# Mutating a minibinder against a PTS EIIB type-2 domain-containing protein

The target is a PTS EIIB type-2 domain-containing protein.

Target sequence: MAAKVVVACGHGIATSHMVAQKVTKLLAAEGVEANVVAVDMDSLAEQLKDADAYIPVVKTEEELDVPTFNGVAFVTGMGQDEELKRLIEAIRDK

Starting binder sequence: SNYTRARLIRIALRIKRLNIRLEVALRRLAAARRAGDGAGAARLQRRVDRLVDRLFALQDRFKDVAEQDDEDYEEFIEELVYRVF

The predicted pose of the binder on its target:
Amino acid sequence: MAAKVVVACGHGIATSHMVAQKVTKLLAAEGVEANVVAVDMDSLAEQLKDADAYIPVVKTEEELDVPTFNGVAFVTGMGQDEELKRLIEAIRDK
Amino acid sequence: SNYTRARLIRIALRIKRLNIRLEVALRRLAAARRAGDGAGAARLQRRVDRLVDRLFALQDRFKDVAEQDDEDYEEFIEELVYRVF
């Protein structure tokens, strides 16, 4: 079964969509299939219930049980390779 | 340097402008799909794909600019992303 990766941003769905497309492409290049979904903040809590990983592009106030990864890295490219490696390790072990 | 910071801000604002256009295109794509407008949805999907490609190119440029000099911009970039994107 493919892992579920949830992406959220506080400034509308476009940033989340762009990051989700980038992460899907990066994972595919490494031979990893995942269901990477961009969600709005209103549905985030529901979507995280079955998520294997979470990538916020919003400053988060709460510590979550789901493995969480730095969305800023995927928006800017800075530290992207390192964050992708951590994401792959987290979802491959499912 | 302040020169590098100004360049990063300008690229971030270009990314924001494209994100606004992408938001509109995504809403129109959803509407075309609800209406069963297959040809319209295909056109809008291609527009979405082109906007995303342009955004990826701007991200590459952002990274290149941030890495051009010896200064560490990590905190500046993080603040910029949270305020702009």

All structures and binding changes here are computed predictions, not measurements.

## Ala6Gly

Does Ala6Gly in the binder's first helix help, hurt or make no difference? The prediction is neutral, so the starting design remains the baseline, the best design so far. Neither alanine nor glycine keeps a steady contact with the target here. Glycine generally makes a helix less stable, but no such cost shows in this outcome.

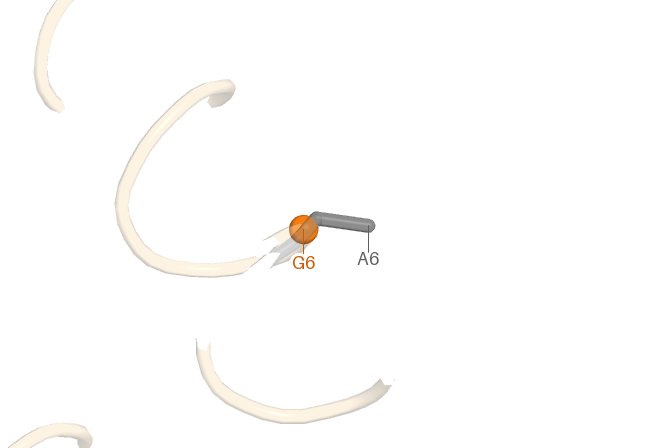
Ala6Gly, with no target residue near enough to draw; close-ups show the old side chain in gray, the new in orange and target residues in blue. Each close-up shows one of several predicted models, with close polar atoms joined by dashes; only those that persist from model to model count as bonds in the text.

## Glu67Val

Would you expect Glu67Val, in the second helix, to help the binder engage the target? No, predicted engagement seems unaffected, and the baseline stays. Glutamate rests against the target's Met78, and valine does the same. A nonpolar side chain looks a natural partner for methionine, but glutamate's own carbons may already supply what this contact needs.

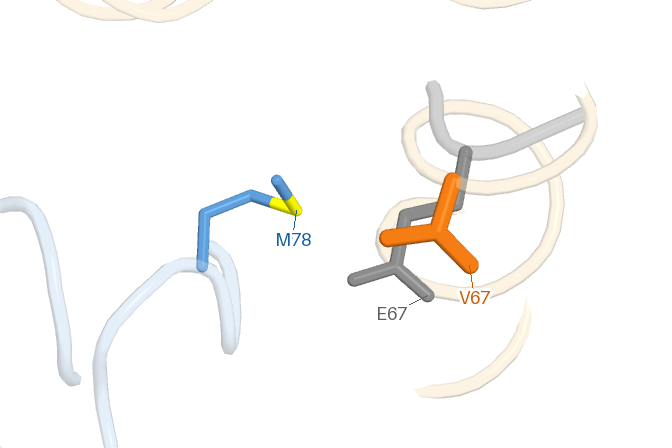
Glu67Val beside the target's Met78.

## Glu67Ile

Would the Glu67Ile mutant bind any differently from the baseline? No, it is modelled to bind about equally well, and Glu67 stays. Isoleucine is one carbon larger than valine, yet it too meets only the target's Met78. With glutamate, valine and isoleucine faring alike, charge appears to matter little here.

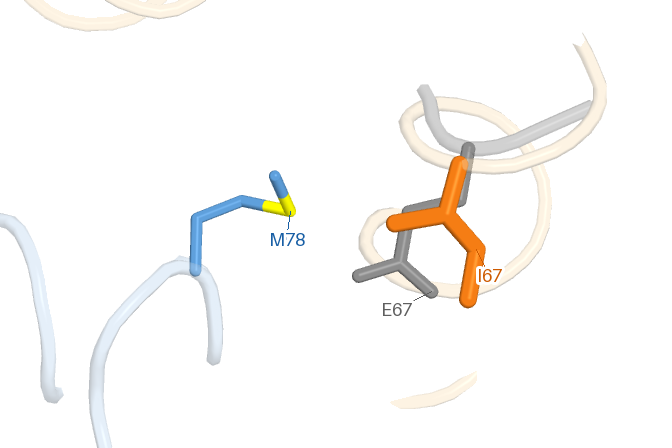
Glu67Ile with the target's Met78.

## Glu23Ile

How would you rate Glu23Ile in the first helix: helpful, harmful or neutral? It is predicted to be neutral and is not kept. Glutamate lies against the target's Gly12 and hydrogen bonds to the backbone of Ile13 and Ala14. Isoleucine cannot make those bonds and instead touches the target's Ala14 and His17.

The binder also shifts. Its Asn19 and Leu22 trade their contacts with target Thr15 and Ala14, respectively, for Met18, while its Phe56 leaves Met18 and its Phe85 reaches Thr15. The new packing may offset the lost hydrogen bonds.

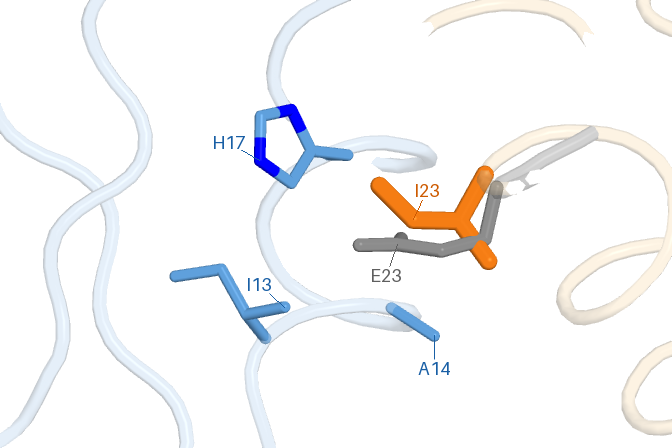
Glu23Ile near target Ile13, Ala14 and His17, with the old binder laid onto the new pose.

## Leu22Tyr

Should Leu22Tyr, next door, improve engagement? No, the modelled binding is about the same, and Leu22 stays. Leucine touches the target's Ala14, whereas the larger tyrosine reaches His17, Met18 and Gln21. Binder Asn19 also gains contact with Met18, but binder Glu23 gives up its hold on target Gly12, Ile13 and Ala14 to hydrogen bond with His17. The gains and losses plausibly cancel.

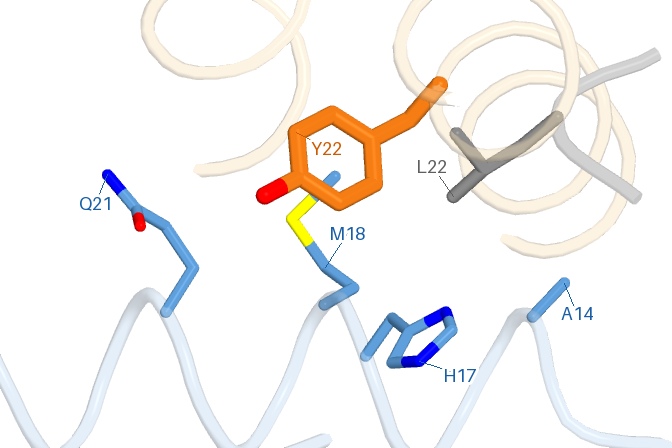
Leu22Tyr among the target's Ala14, His17, Met18 and Gln21.

## Val84Leu

Does Val84Leu, in the third helix, change how the binder holds the target? Yes, it is predicted to bind more strongly, and this mutant becomes the baseline. Neither valine nor leucine touches the target steadily, so the contacts do not explain the gain. Leucine generally suits a helix better than valine does, and it might steady this end of the binder.

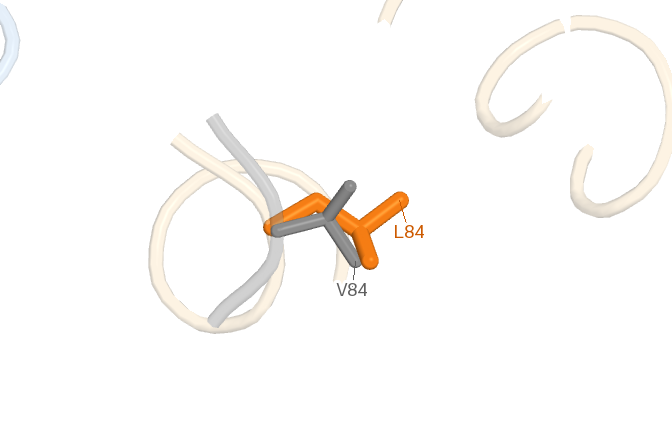
Val84Leu, with no target residue close enough to show.

## Lys63Tyr

Is Lys63Tyr, in the second helix, a help, a hindrance or neither? It hurts predicted binding and is dropped. Lysine lies against Gly77 in a target loop. Tyrosine keeps that contact and adds the neighbouring Met78, but binder Phe85 loses target Val75. The rigid ring may fit this loop less comfortably than a flexible chain, or the positive charge may matter.

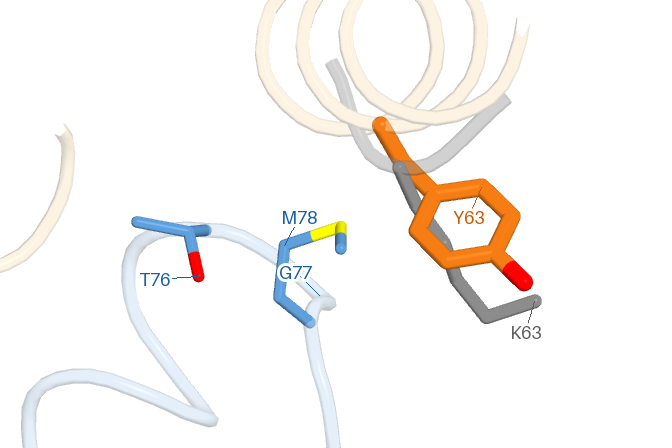
Lys63Tyr beside the target's Thr76, Gly77 and Met78.

## Tyr82Ile

Would you expect Tyr82Ile, in the third helix, to aid engagement? No, it is predicted to hinder it severely, and Tyr82 stays. Tyrosine spreads across the target's Val58, Lys59 and Val72, while isoleucine only grazes Lys59. Binder Phe85 also comes away from target Val75. This patch seems to need the reach and broad face of the ring, which a shorter hydrophobic side chain cannot supply.

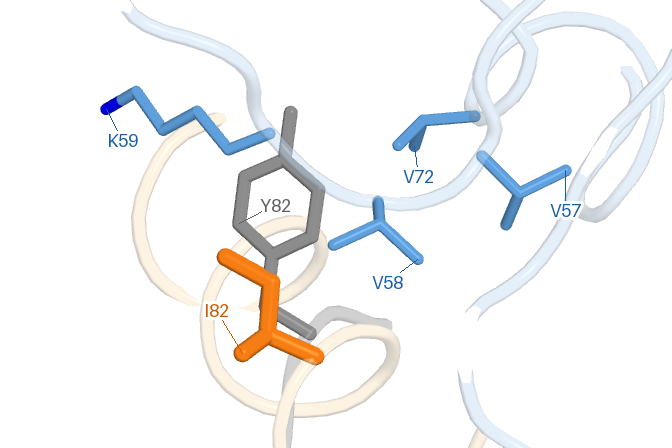
Tyr82Ile with the target's Val57, Val58, Lys59 and Val72.

## Lys63Leu

Would Lys63Leu leave binding any different from the baseline? Yes, it is weaker in the prediction, so lysine remains. Leucine adds target Met78 to the existing Gly77 contact, but the binder's Ala66 and Glu67 both lose Met78, and its Leu26 loses target Ala14. Tyrosine and leucine both fall short here, which suggests that lysine's charge or slender, flexible shape is useful.

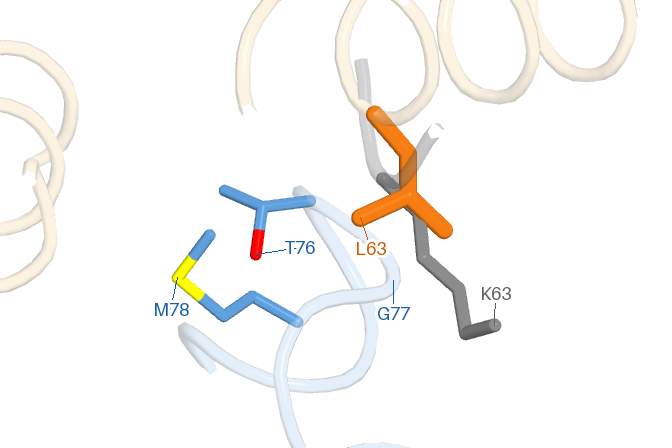
Lys63Leu near the target's Thr76, Gly77 and Met78.

## Gln59Ala

What is your call on Gln59Ala in the second helix: better, worse or level? Predicted binding stays level, and the baseline is unchanged. Glutamine touches the target's Met18 and Val75 and hydrogen bonds to Lys22 and the Val75 backbone. Alanine merely brushes target Lys22, Val75 and Thr76, and binder Phe85 loses Val75. The contacts do not explain why so much can go at no evident cost.

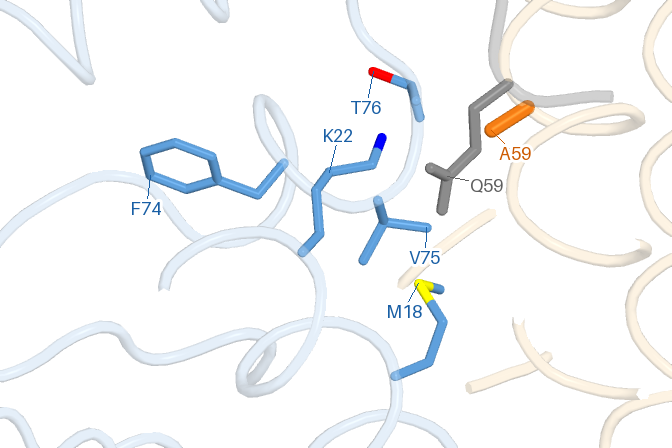
Gln59Ala with the target's Met18, Lys22, Phe74, Val75 and Thr76.

## Asn19His

Do you expect Asn19His, in the first helix, to help the binder engage? No, modelled binding is far weaker, and the mutation is discarded. In the baseline, asparagine touches the target's Ala14 and hydrogen bonds to both the backbone and side chain of Thr15. Histidine still meets and bonds to Thr15, but loses the backbone bond and Ala14, while binder Phe56 loses target Gln21. Its polar ring may fit this spot poorly.

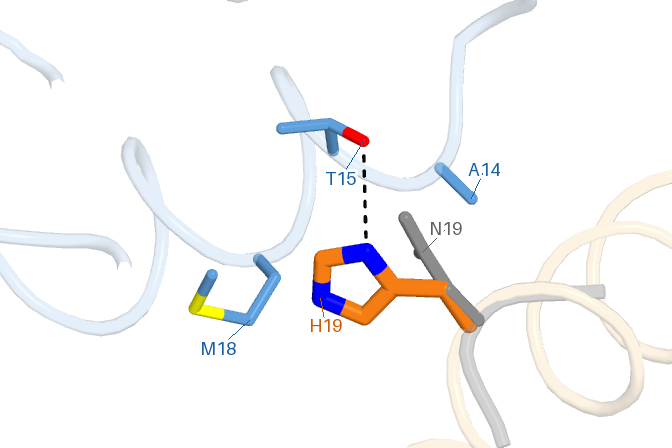
Asn19His beside the target's Ala14, Thr15 and Met18.

## Asn19Leu

Would Asn19Leu bind any differently from the baseline? Yes, it is predicted to bind more strongly, and it joins Leu84 in the new baseline. Leucine gives up the hydrogen bonds to target Thr15, keeps contact with Ala14 and adds Met18. Nonpolar packing against this target helix seems worth more than those bonds, perhaps because a polar group must shed water to make them.

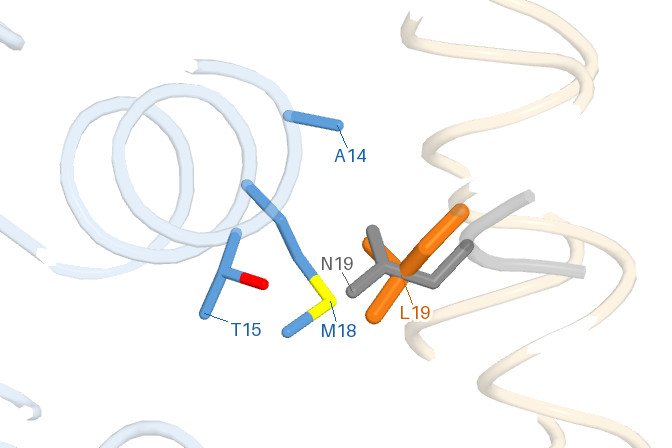
Asn19Leu with the target's Ala14, Thr15 and Met18.

## Leu19Asp

Does Leu19Asp help, hurt or do neither? It hurts predicted binding greatly, so Leu19 stays. Aspartate restores hydrogen bonds to the backbone and side chain of target Thr15 but abandons Ala14 and Met18. Binder Gln59 also loses its bond to the target's Phe74 backbone, and binder Lys63 loses target Met78. Burying a charge where leucine fits probably costs more than the bonds repay.

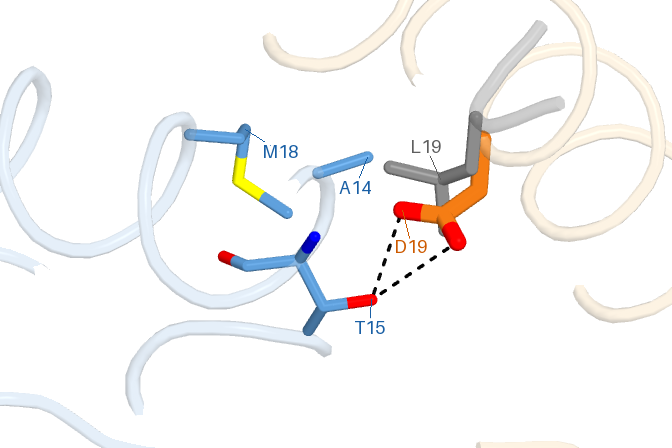
Leu19Asp near the target's Ala14, Thr15 and Met18.

## Glu23Val

Should Glu23Val help the binder engage the target? No, it is predicted to weaken engagement sharply, and Glu23 stays. Valine touches only the target's Ala14, losing Gly12 and the backbone hydrogen bonds to Ile13 and Ala14. The binder shifts, so that its Leu19 and Leu22 leave Ala14 and its Leu26 leaves Ile13.

New contacts from binder Leu22, Gln59 and the Tyr82 backbone to target Met18, Lys22 and His11, respectively, apparently fail to compensate. Isoleucine's neutral result at this position may reflect its longer reach to target His17, or the earlier baseline with Asn19 and Val84. These mutants cannot separate the two explanations.

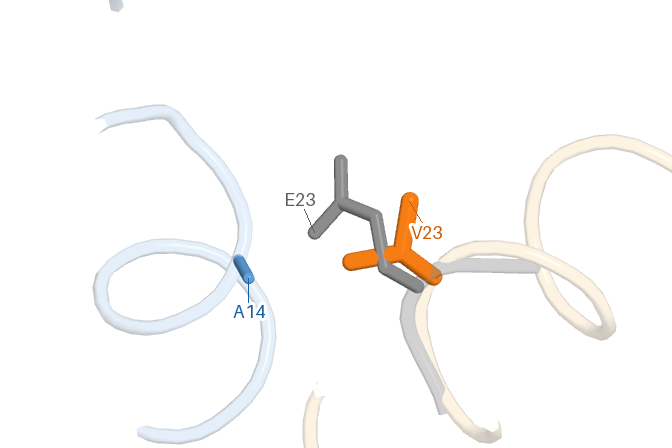
Glu23Val beside target Ala14, with the old binder laid onto the new pose.

## Ile15Met

Does Ile15Met, in the first helix, alter binding relative to the baseline? Yes, computed binding is stronger, and Met15 is carried forward with Leu19 and Leu84. Isoleucine has no lasting contact with the target, whereas methionine reaches the target's Met18. Its longer, unbranched side chain plausibly extends the nonpolar surface that meets this helix.

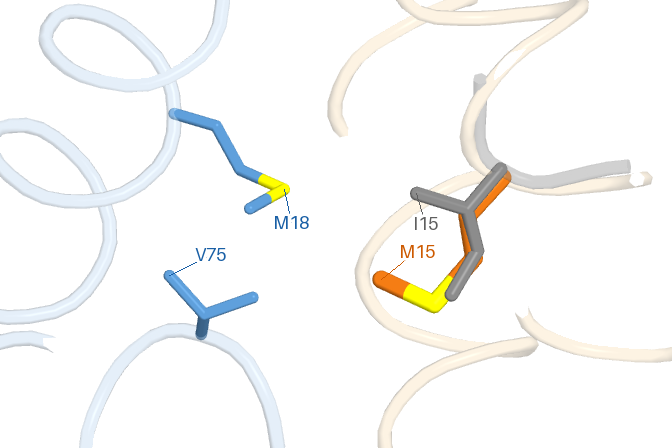
Ile15Met with the target's Met18 and Val75.

## Ile77Phe

Is Ile77Phe, in the third helix, helpful, harmful or neutral? The prediction is neutral, and Ile77 stays. Isoleucine sits against the target's Thr76, and phenylalanine keeps that contact while extending to Met78. The binder's second helix already touches that methionine, so further coverage may add little.

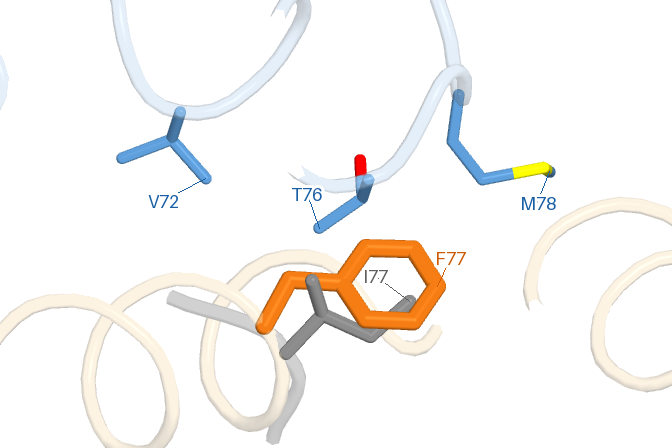
Ile77Phe near the target's Val72, Thr76 and Met78.

## Phe85Val

Would you expect Phe85Val, at the binder's C-terminus, to improve engagement? No, it seems unaffected in the prediction, and the baseline holds. Phenylalanine leans on the target's Val75, while valine instead makes a backbone hydrogen bond to target Thr15. Binder Met15 moves from target Met18 to Val75, perhaps covering for the missing ring.

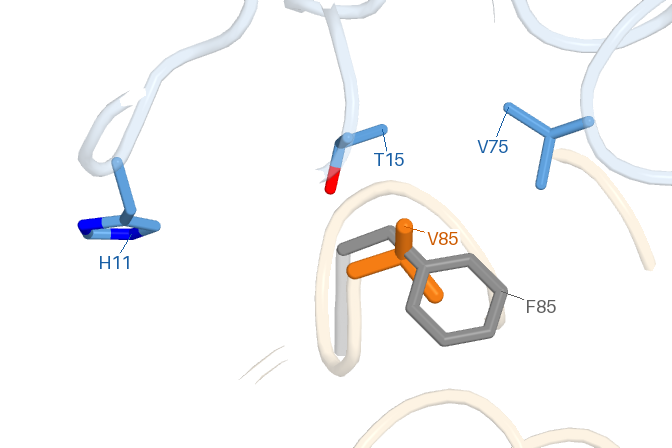
Phe85Val with the target's His11, Thr15 and Val75.

## Leu55Met

Would Leu55Met, in the second helix, make any difference to binding? Yes, the mutant is predicted to bind more weakly, and Leu55 stays. Both side chains touch the target's Met18, but binder Met15 now loses it. That same loss is tolerated in Phe85Val, so it is an incomplete explanation. Leucine's compact branched shape may simply fit better here.

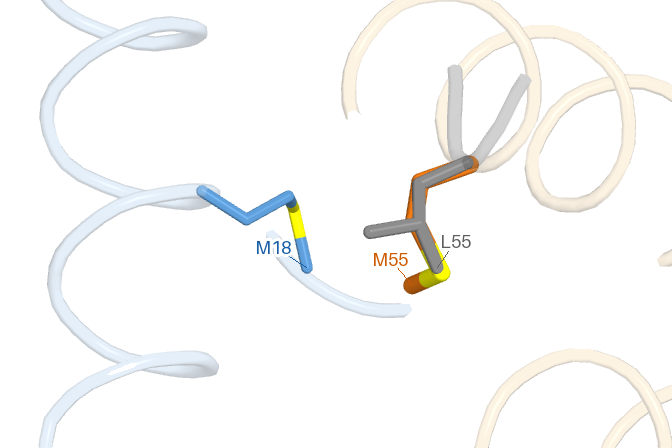
Leu55Met beside the target's Met18.

## Gln59Ala alongside Met15 and Leu19

With Met15 and Leu19 now in the binder, does Gln59Ala help, hurt or change nothing? It is again predicted to be neutral and is not adopted. Here glutamine hydrogen bonds to target Lys22 and the backbone of Phe74 and Val75, and lies along Val75, Thr76 and Gly77. Alanine only skims Val75 and Thr76, while binder Met15 loses target Met18 and binder Val81 loses target Val75. Glutamine's bonds may do little more than repay the cost of leaving water.

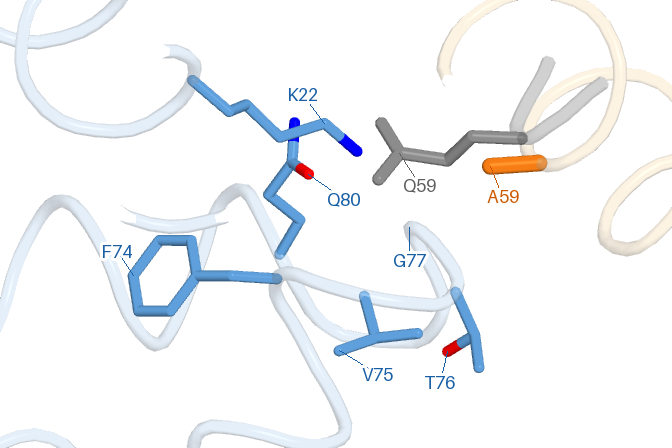
Gln59Ala among the target's Lys22, Phe74, Val75, Thr76, Gly77 and Gln80.

## What this target wants from a binder

The best design combines Ile15Met, Asn19Leu and Val84Leu. It is predicted to bind far better than the start, and its interface is modelled with confidence.

Final binder sequence: SNYTRARLIRIALRMKRLLIRLEVALRRLAAARRAGDGAGAARLQRRVDRLVDRLFALQDRFKDVAEQDDEDYEEFIEELVYRLF

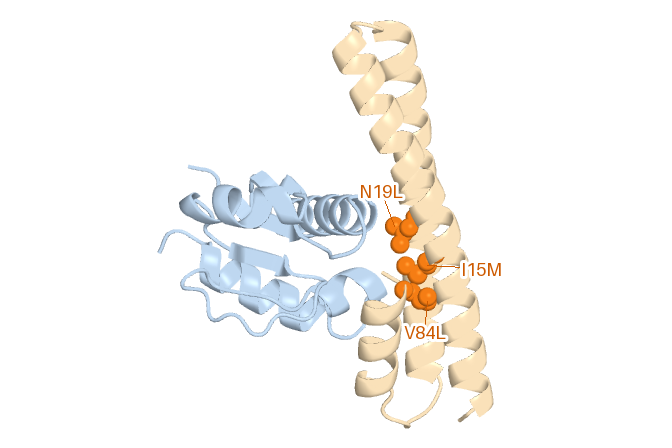
The whole final complex, with the target in pale blue, the binder in pale orange and the side chains that differ from the start as orange spheres.

The predictions favor well-fitted nonpolar side chains against the target helix bearing Ala14 and Met18: methionine at binder position 15 and leucine at 19 and 55. They also favor binder Glu23, which bonds to the target backbone at the start of that helix, and binder Tyr82, whose ring covers target Val57, Val58, Lys59 and Val72. Lysine is preferred at binder position 63, beside the target's Gly77 loop, and leucine at 84, despite having no steady target contact.

The changes to avoid most, by these predictions, are histidine or aspartate at binder position 19, valine at 23 and isoleucine at 82, followed by tyrosine or leucine at 63 and methionine at 55. Binder positions 6, 22, 59, 67, 77 and 85 tolerate the substitutions tried, without predicted gain. An extra contact or hydrogen bond is therefore a poor guide on its own: what seems to count is whether a side chain's shape and polarity suit the patch it faces.